Engineer: The surface we face mixes charged side chains with greasy ones, and a binder has to make up for the water it strips from each polar group. The target is a putative MarR family transcriptional regulator from Actinomycetota, and the design is an 88-residue minibinder.

Target: MTQVPWLDDHQQRVWRAWLQVNGRLTAQMQRNMQADAGLSLPDFEVLVMLTDVESGSVRVSDLARGLQWERSRLSHHLTRMEKRGLVARAECVEDGRGAIVLLTPQGRTAIEAAAPAHVRTVRQLFIDRLDEADLAALNRITDKLLEGLPPQG

Starting binder: MSREEAKEAARRLLEALIKRVRGSKLTPEEFRFLKGAARILSDEGGGIAFRSLVRIARIMAESMKDSSNEELRRLIREALEELEEAER

This is the structural model for those sequences.
């Protein structure tokens, strides 16, 4: 006898609501980021990671690990960002890790201009809609879920 | 002048820049960018493509052209000139 552990009606409603929130929140954040700063959310994520790097540069493999992206996805995205002057790459001839990435001064200007509007978006769409009990419950829920999910790498 | 010699000359100019201007007031952004660029040049990463080094030096020169730090502007331009001469 083969049994599929189907979700019951309540579990399915919770799961679907979670998916809807994630999809609609992401879509609105992308629209706001584009309107406010002319950046995509992936552009913003890359730029944020680069502003946190104390050494001023990072290998593509290390950046991909920190973003939890596939290396080829990041490489293609960086090519587009480089053409826009947001980052620079120093290419390696042969290395499993690939190029080294710098945040350009133009890229730093872009992220510094974008971050305040993005914080306002996150507050308007998510944080300010939740009280302290909601945030505490969400934090407990996300901790439980993340413990069961492997990091990408 | 070979490309290897130009890379070494550019590295020395950037190291002199960093050493010389440590007592100067750099913005955090200027310092971080110079540190990253210097690390790339000084890695002797024989795997770093020469055209990438030239491109990075051009970005440095453009981003710093209006800096009030005249020595920074001069040293960066000198490093770029060394790399561009070797590119030809």
């Amino acid at each position: 006898m083969t049994q599929v552990p189907w979700l019951d009606d309540h579990q399915q409603r919770v799961w679907r609501a979670w998916l809807q929130v994630n999809g609609r929140l992401t879509a609105q954040m992308q629209r706001n980021m584009q309107a406010d700063a002319g950046l995509s959310l992936p552009d913003f994520e890359v730029l944020v990671m680069l502003t946190d790097v104390e050494s001023g540069s990072v290998r593509v493999s290390d950046l991909a690990r920190g973003l939890q992206w596939e290396r080829s996805r990041l490489s293609h995205h960086l090519t587009r960002m480089e053409k826009r002057g947001l980052v620079a790459r120093a290419e390696c001839v042969e290395d499993g890790r690939g190029a080294i990435v710098l945040l350009t001064p133009q890229g730093r200007t872009a992220i510094e201009a974008a971050a305040p509007a993005h914080v306002r978006t996150v507050r308007q769409l998510f944080i300010d809609r939740l009280d302290e009990a909601d945030l505490a419950a969400l934090n407990r829920i996300t901790d439980k879920l993340l413990e069961g999910l492997p990091p990408q790498g | 002048m070979s490309r290897e010699e130009a890379k070494e000359a550019a590295r020395r100019l950037l190291e002199a820049l960093i050493k010389r201007v440590r007592g100067s007031k750099l913005t955090p952004e200027e310092f971080r960018f110079l540190k990253g660029a210097a690390r790339i040049l000084s890695d002797e990463g024989g795997g770093i493509a020469f055209r990438s080094l030239v491109r990075i030096a051009r970005i440095m020169a453009e981003s710093m052209k209006d800096s009030s730090n005249e020595e920074l502007r001069r040293l960066i331009r000198e490093a770029l000139e060394e790399l561009e001469e070797a590119e030809r």

Analyst: All structures and binding outcomes here are computed, not measured. Every substitution is in the binder, and each mutant is built on and compared with the current lead. At first that is the starting design, which has no reliable placement on the target.

Engineer: Take G36A in helix 2 with I59V in helix 3, neither position having a known partner. Is predicted binding up, down or flat?

Analyst: Down. The mutant is also unplaced, so no contacts explain the drop.

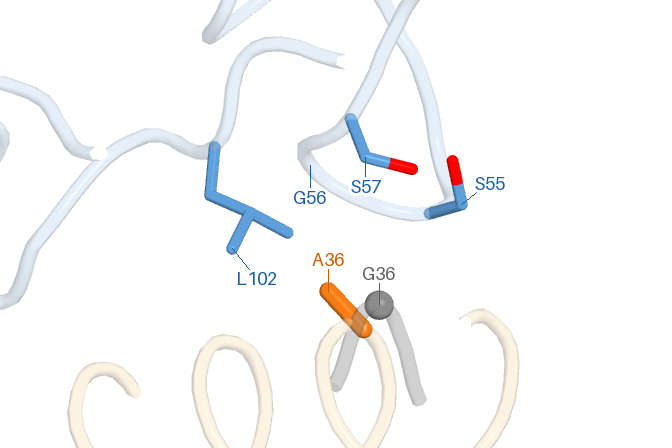
G36A near target S55, G56, S57 and L102, with the old side chain gray, the new one orange and target residues blue. Dashes in these pictures mark polar contacts in a single prediction; the description keeps to bonds found in a majority of the models.

Engineer: F33Y adds a hydroxyl in helix 2, and R51Q removes a charge in helix 3. In the model, do they tighten or loosen the complex?

Analyst: They loosen it. With no settled pose before or after, the cause is unclear.

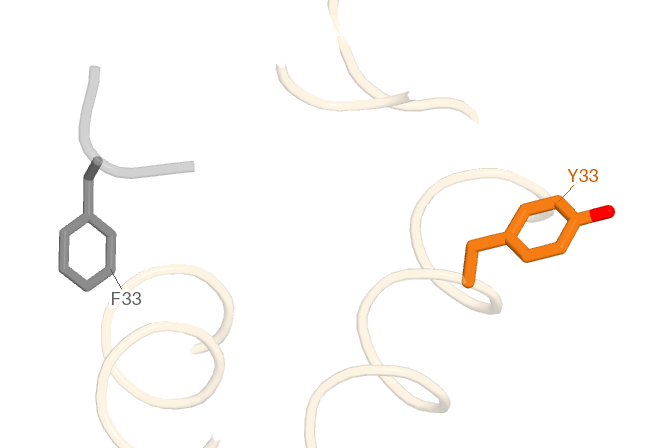
F33Y, with the old binder laid onto the new pose and no target residue near enough to draw.

Engineer: I59F alone swaps a branched side chain for a ring. Is predicted binding stronger or weaker?

Analyst: Weaker. The extra bulk yields no dependable pose.

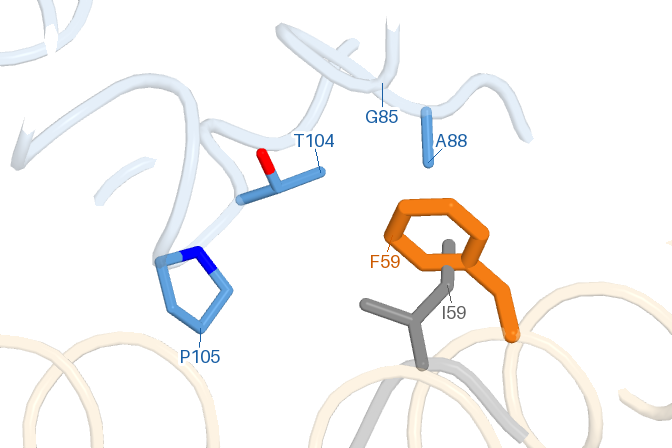
I59F beside target G85, A88, T104 and P105.

Engineer: Summarise the predicted consequence of R32K, F33L, K35R and G47L, all in helix 2.

Analyst: Reduced binding. The complex remains undefined, and I cannot separate the four effects.

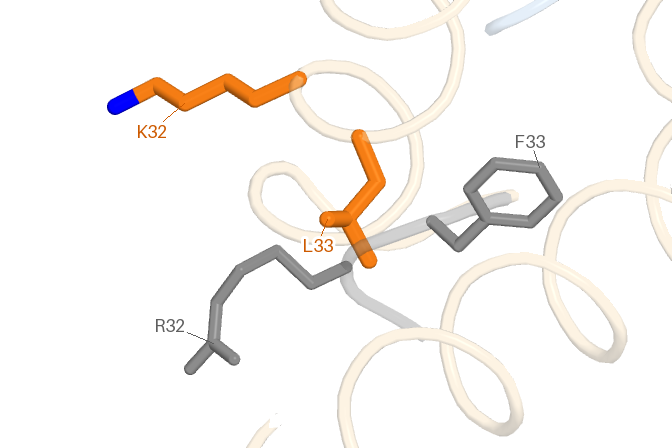
R32K and F33L, with the old binder laid onto the new pose and no target residue in range.

Engineer: E29Q and G47E remove an acid near one end of helix 2 and add one at the other. What happens to predicted binding?

Analyst: It improves, and this becomes the current lead. A credible pose appears, with Q29 against target R108 and the E47 backbone hydrogen bonded to the backbone of target V93. Replacing a flexible glycine may steady that pairing, though either substitution could be responsible.

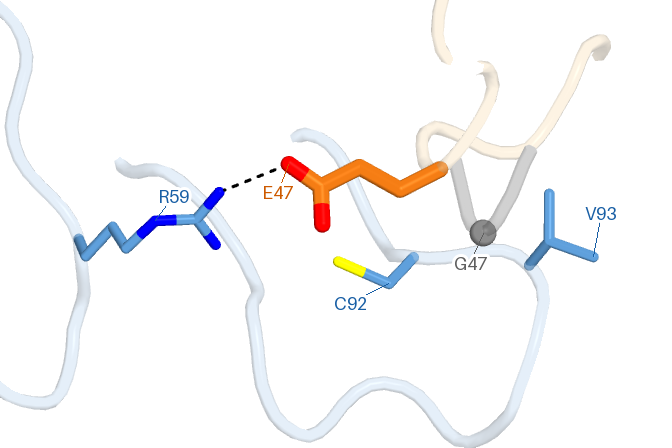
G47E with target R59, C92 and V93.

Engineer: Now K35R and S52D. K35 rests against target S55, while S52 sits on target A90 and hydrogen bonds to the backbone of target E91. Which is predicted to bind more tightly, mutant or current lead?

Analyst: The current lead, by far. The mutant loses its defined pose. Aspartate may be a poor substitute because it cannot donate a hydrogen bond and brings negative charge near target E91, but K35R could contribute.

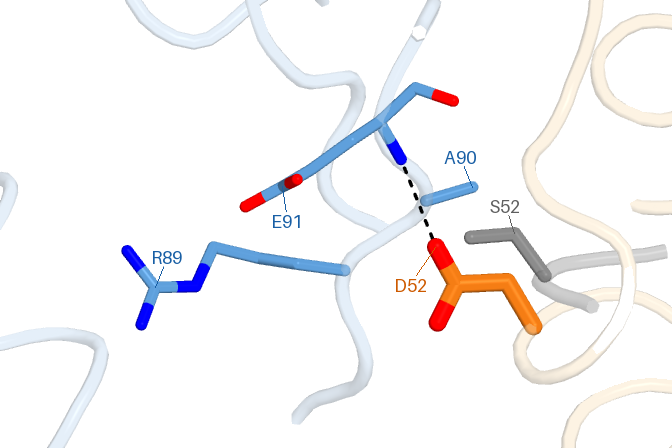
S52D facing target R89, A90 and E91.

Engineer: K35T shortens that same lysine. It comes with I48F, where the loop isoleucine grazes target A90 through V93 and I100. Predicted binding: up, down or flat?

Analyst: Sharply down, with no reliable pose. The ring may crowd the loop against the target strand. However, both mutants replacing K35 fall steeply, so the lysine may matter too.

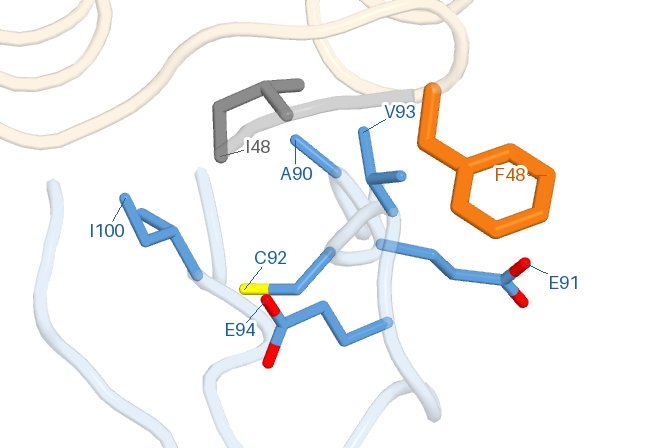
I48F laid onto the earlier pose, among target A90, E91, C92, V93 and I100.

Engineer: Consider R39Q, G46N, E47I and R55L. Binder R39 hydrogen bonds to target S57, G46 skims target V93, E47 pairs with that valine's backbone, and R55 forms a salt bridge with target E82. Does the modelled complex tighten or loosen?

Analyst: It loosens, and the placement becomes uncertain. Losing the arginines' polar contacts is a plausible cause, though none of the four is isolated.

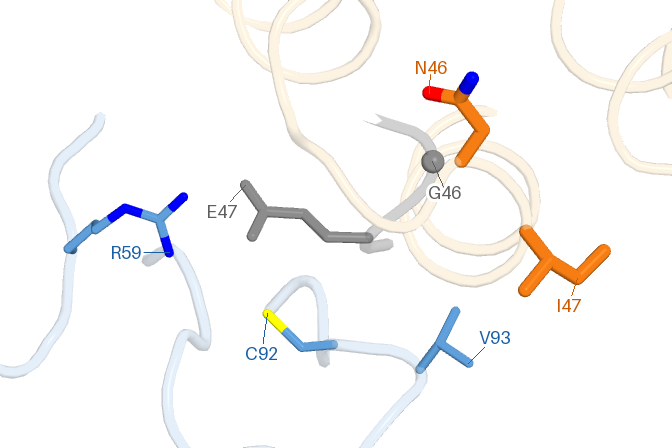
E47I and G46N laid onto the earlier pose, near target R59, C92 and V93.

Engineer: Take F33Y with I56M. F33 lies against target L102 and P105, and I56 against that same leucine. Stronger or weaker, by prediction?

Analyst: Much weaker, without a trustworthy pose. Both alter the packing around target L102, which may tolerate neither a buried hydroxyl nor a more flexible chain.

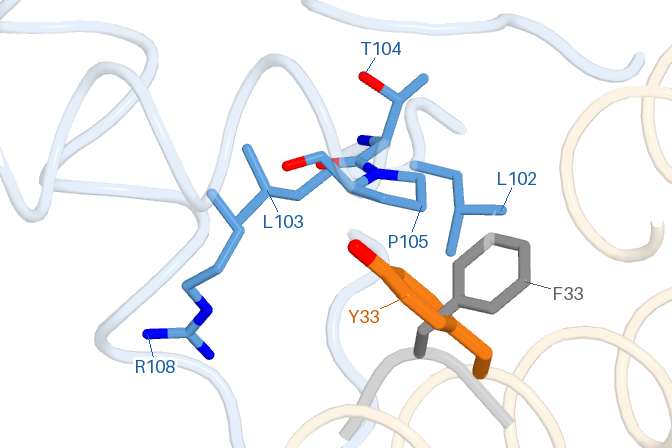
F33Y beside target L102, T104, P105 and R108.

Engineer: A37 in helix 2 only brushes target L102. Summarise the expected consequence of A37P.

Analyst: Reduced binding, and the pose is no longer secure. Proline lacks the amide hydrogen a helix needs, so it probably distorts the helix carrying the neighbouring contacts.

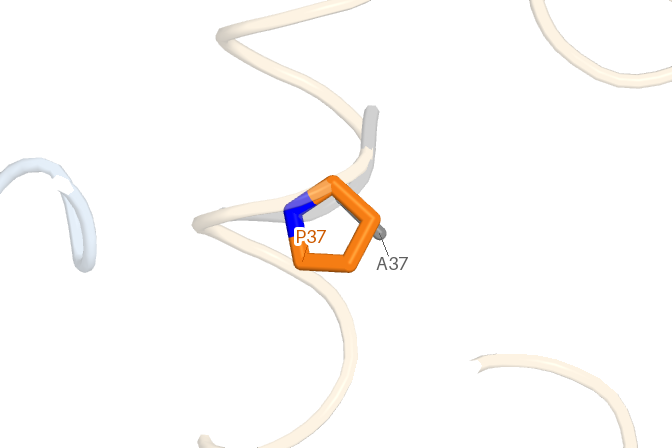
A37P, with no target residue close enough to show.

Engineer: E47 meets target V93 through its backbone. What happens to predicted binding with E47F?

Analyst: It gets weaker, and no clear pose remains. Phenylalanine has the same backbone groups, so the contact alone doesn't explain this. Leucine and isoleucine here also belong to weaker mutants, suggesting that the position prefers a polar side chain.

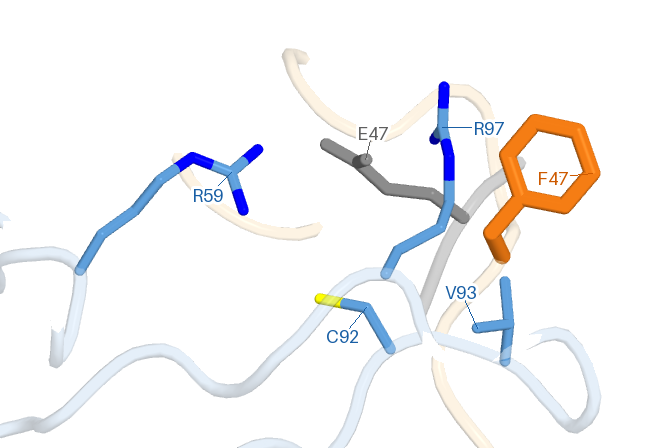
E47F near target R59, C92, V93 and R97.

Engineer: In the loop, A49 makes a backbone-to-backbone hydrogen bond with target E91. Which is predicted to bind more tightly, A49R or the current lead?

Analyst: A49R, which takes over as the current lead. R49 keeps that bond, lies along target E91 and V93, hydrogen bonds to the backbone of target C92 and V93, and forms a salt bridge with target D95. E47 also gains a salt bridge to target R97. Arginine's reach and hydrogen bond donors likely suit this acidic stretch.

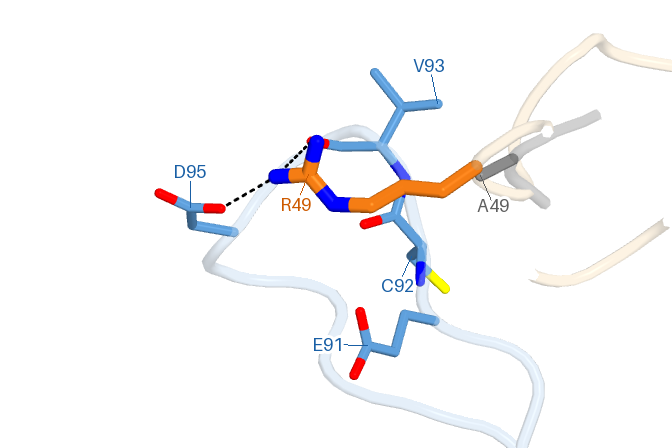
A49R alongside target E91, C92, V93 and D95.

Engineer: Try G36A, E47D, R49A and I59V. E47 and R49 hold the contacts you just described. G36 lightly touches target S55, G56 and L102, and I59 grazes target A88. Is computed binding up, down or flat?

Analyst: Far down, with no stable placement. R49A undoes a known predicted gain, and the shorter aspartate may not reach target R97. The other two substitutions remain untested on their own.

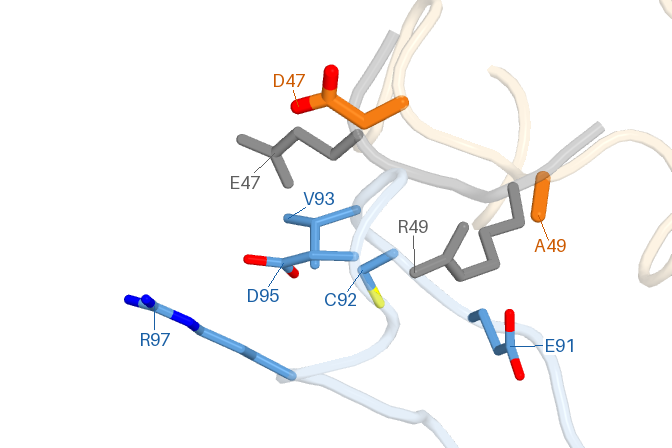
R49A and E47D with target E91, V93, D95 and R97.

Engineer: Take E30Q, G36A, A37V and E44H, all in helix 2. E30 and E44 have no consistent partner, while G36 and A37 make only the glancing contacts around target L102. Does the modelled complex tighten or loosen?

Analyst: It tightens greatly, giving a new current lead. Q30 packs against target P105, A36 against target G56 and H44 against target I100, while V37 still only brushes target L102. Binder Q29, R32 and R39 gain packing on target P105, R108 and S55, respectively.

Some contacts go: binder R32's hydrogen bond to the target T51 backbone, I40's packing on target A90, and R49's salt bridge to target D95. The helix seems to seat more closely overall, perhaps helped by shedding two acids. No single substitution earns the credit, and G36A also appears in two weaker mutants.

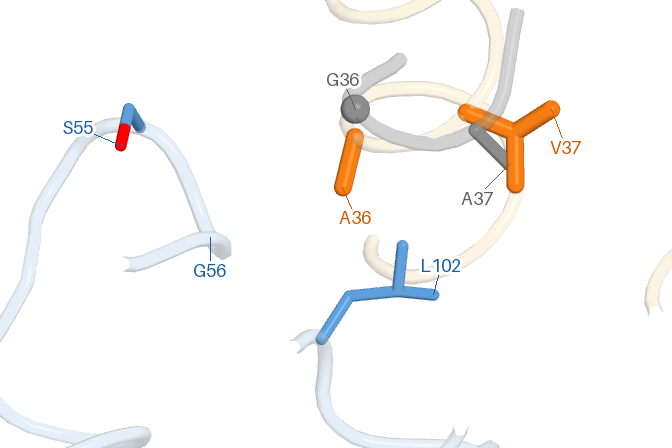
G36A and A37V facing target S55, G56 and L102.

Engineer: What about R32N with I59L? R32 packs against target R108 despite their like charges, and I59 rests on target T104. Is predicted binding stronger or weaker?

Analyst: Much weaker. N32 still meets target R108, but L59 only skims target A88 and T104, and binder Q30 and S63 both lose target P105. Lost packing apparently outweighs any relief of repulsion, though either substitution could cause it.

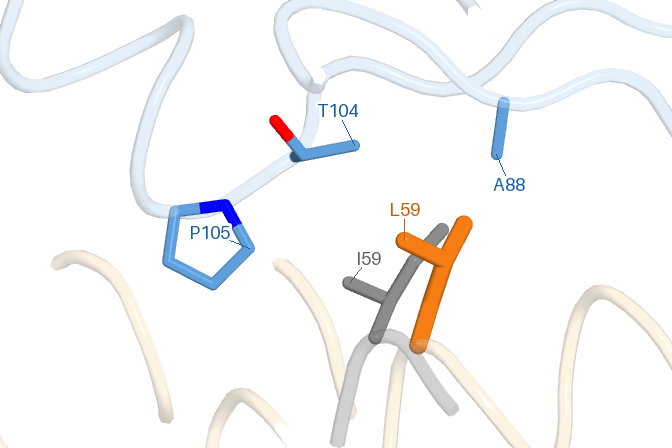
I59L near target A88, T104 and P105.

Engineer: Summarise the predicted consequence of F33Y with I48R. F33 now covers target L102, T104 and P105, and I48 sits on target A90.

Analyst: Greatly reduced binding, with no convincing pose. Both put polar groups into largely nonpolar contacts, which may be costly. Every mutant carrying F33Y fares worse, but it never appears alone.

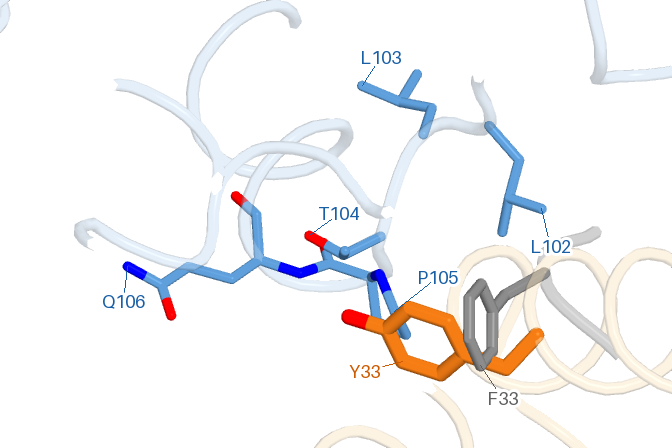
F33Y laid onto the earlier pose, beside target L102, T104 and P105.

Engineer: Consider Q29N, R51M, S52A and R55L. Q29 packs against target P105 and R108 and hydrogen bonds to target E112. Binder R51 and R55 form salt bridges with target E91 and E82, respectively. S52 sits on target A90 and bonds to the backbone of target R89 and E91. What happens to predicted binding?

Analyst: It gets far weaker, and the pose is lost. Three side chains give up their hydrogen bonding groups and the fourth shortens, probably eroding the polar network. Their individual shares are unknown.

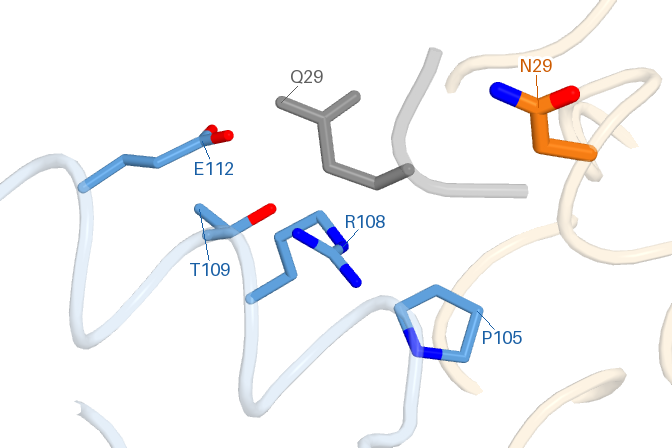
Q29N laid onto the earlier pose, near target P105, R108, T109 and E112.

Engineer: Take F33E with I40E. F33 has the packing we discussed, and I40 lies against target S57, I100 and L102. Which is predicted to bind more tightly, mutant or current lead?

Analyst: The current lead, by a wide margin. The mutant has no dependable pose. Two carboxylates replace the greasy groups around target L102, and burying them would likely cost hydration with little in return.

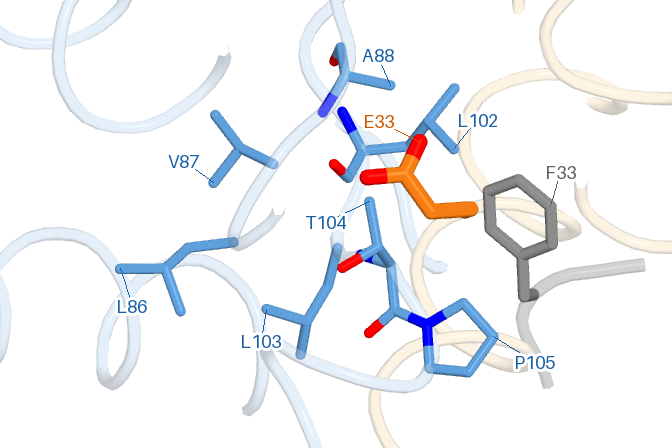
F33E laid onto the earlier pose, near target A88, L102, T104 and P105.

Engineer: Which design comes out best overall?

Analyst: The one carrying E29Q, E30Q, G36A, A37V, E44H, G47E and A49R. Its modelled interface is confident, and its predicted binding is far better than the start's.

Final binder: MSREEAKEAARRLLEALIKRVRGSKLTPQQFRFLKAVARILSDHGGEIRFRSLVRIARIMAESMKDSSNEELRRLIREALEELEEAER

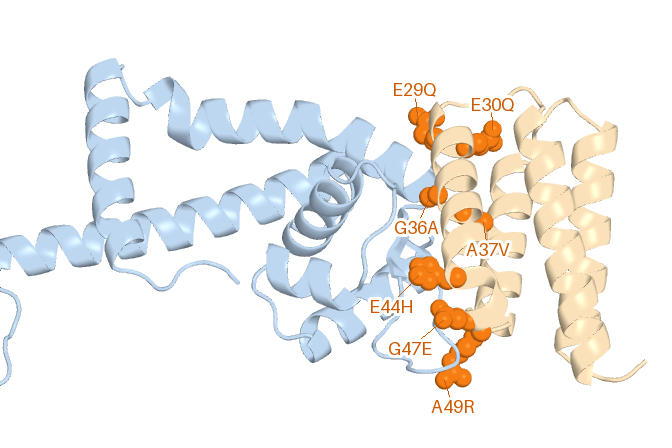
The whole final complex, with the target pale blue, the binder pale orange and side chains that differ from the start as orange spheres.

Engineer: So what does this target want from a binder?

Analyst: The predictions favor a nonpolar centre, with binder F33 and I40 around target L102, I48 on target A90 and I59 on target T104. Along helix 2, they favor a small A36 against target G56, H44 against target I100, and neutral glutamines at 29 and 30 by target P105.

Around that centre, they favor backbone pairing from binder E47 and R49 to target V93 and E91, a small hydrogen bond donor at 52, and arginines at 51 and 55 facing target E91 and E82. Arginine at 49 is the one gain traced to a single substitution.

They argue against proline at 37, a greasy side chain at 47, polar groups at 33, 40 or 48, and reshaping I59. Even the like-charged R32 looks worth keeping. Most of these preferences come from combined substitutions, so they are less certain position by position.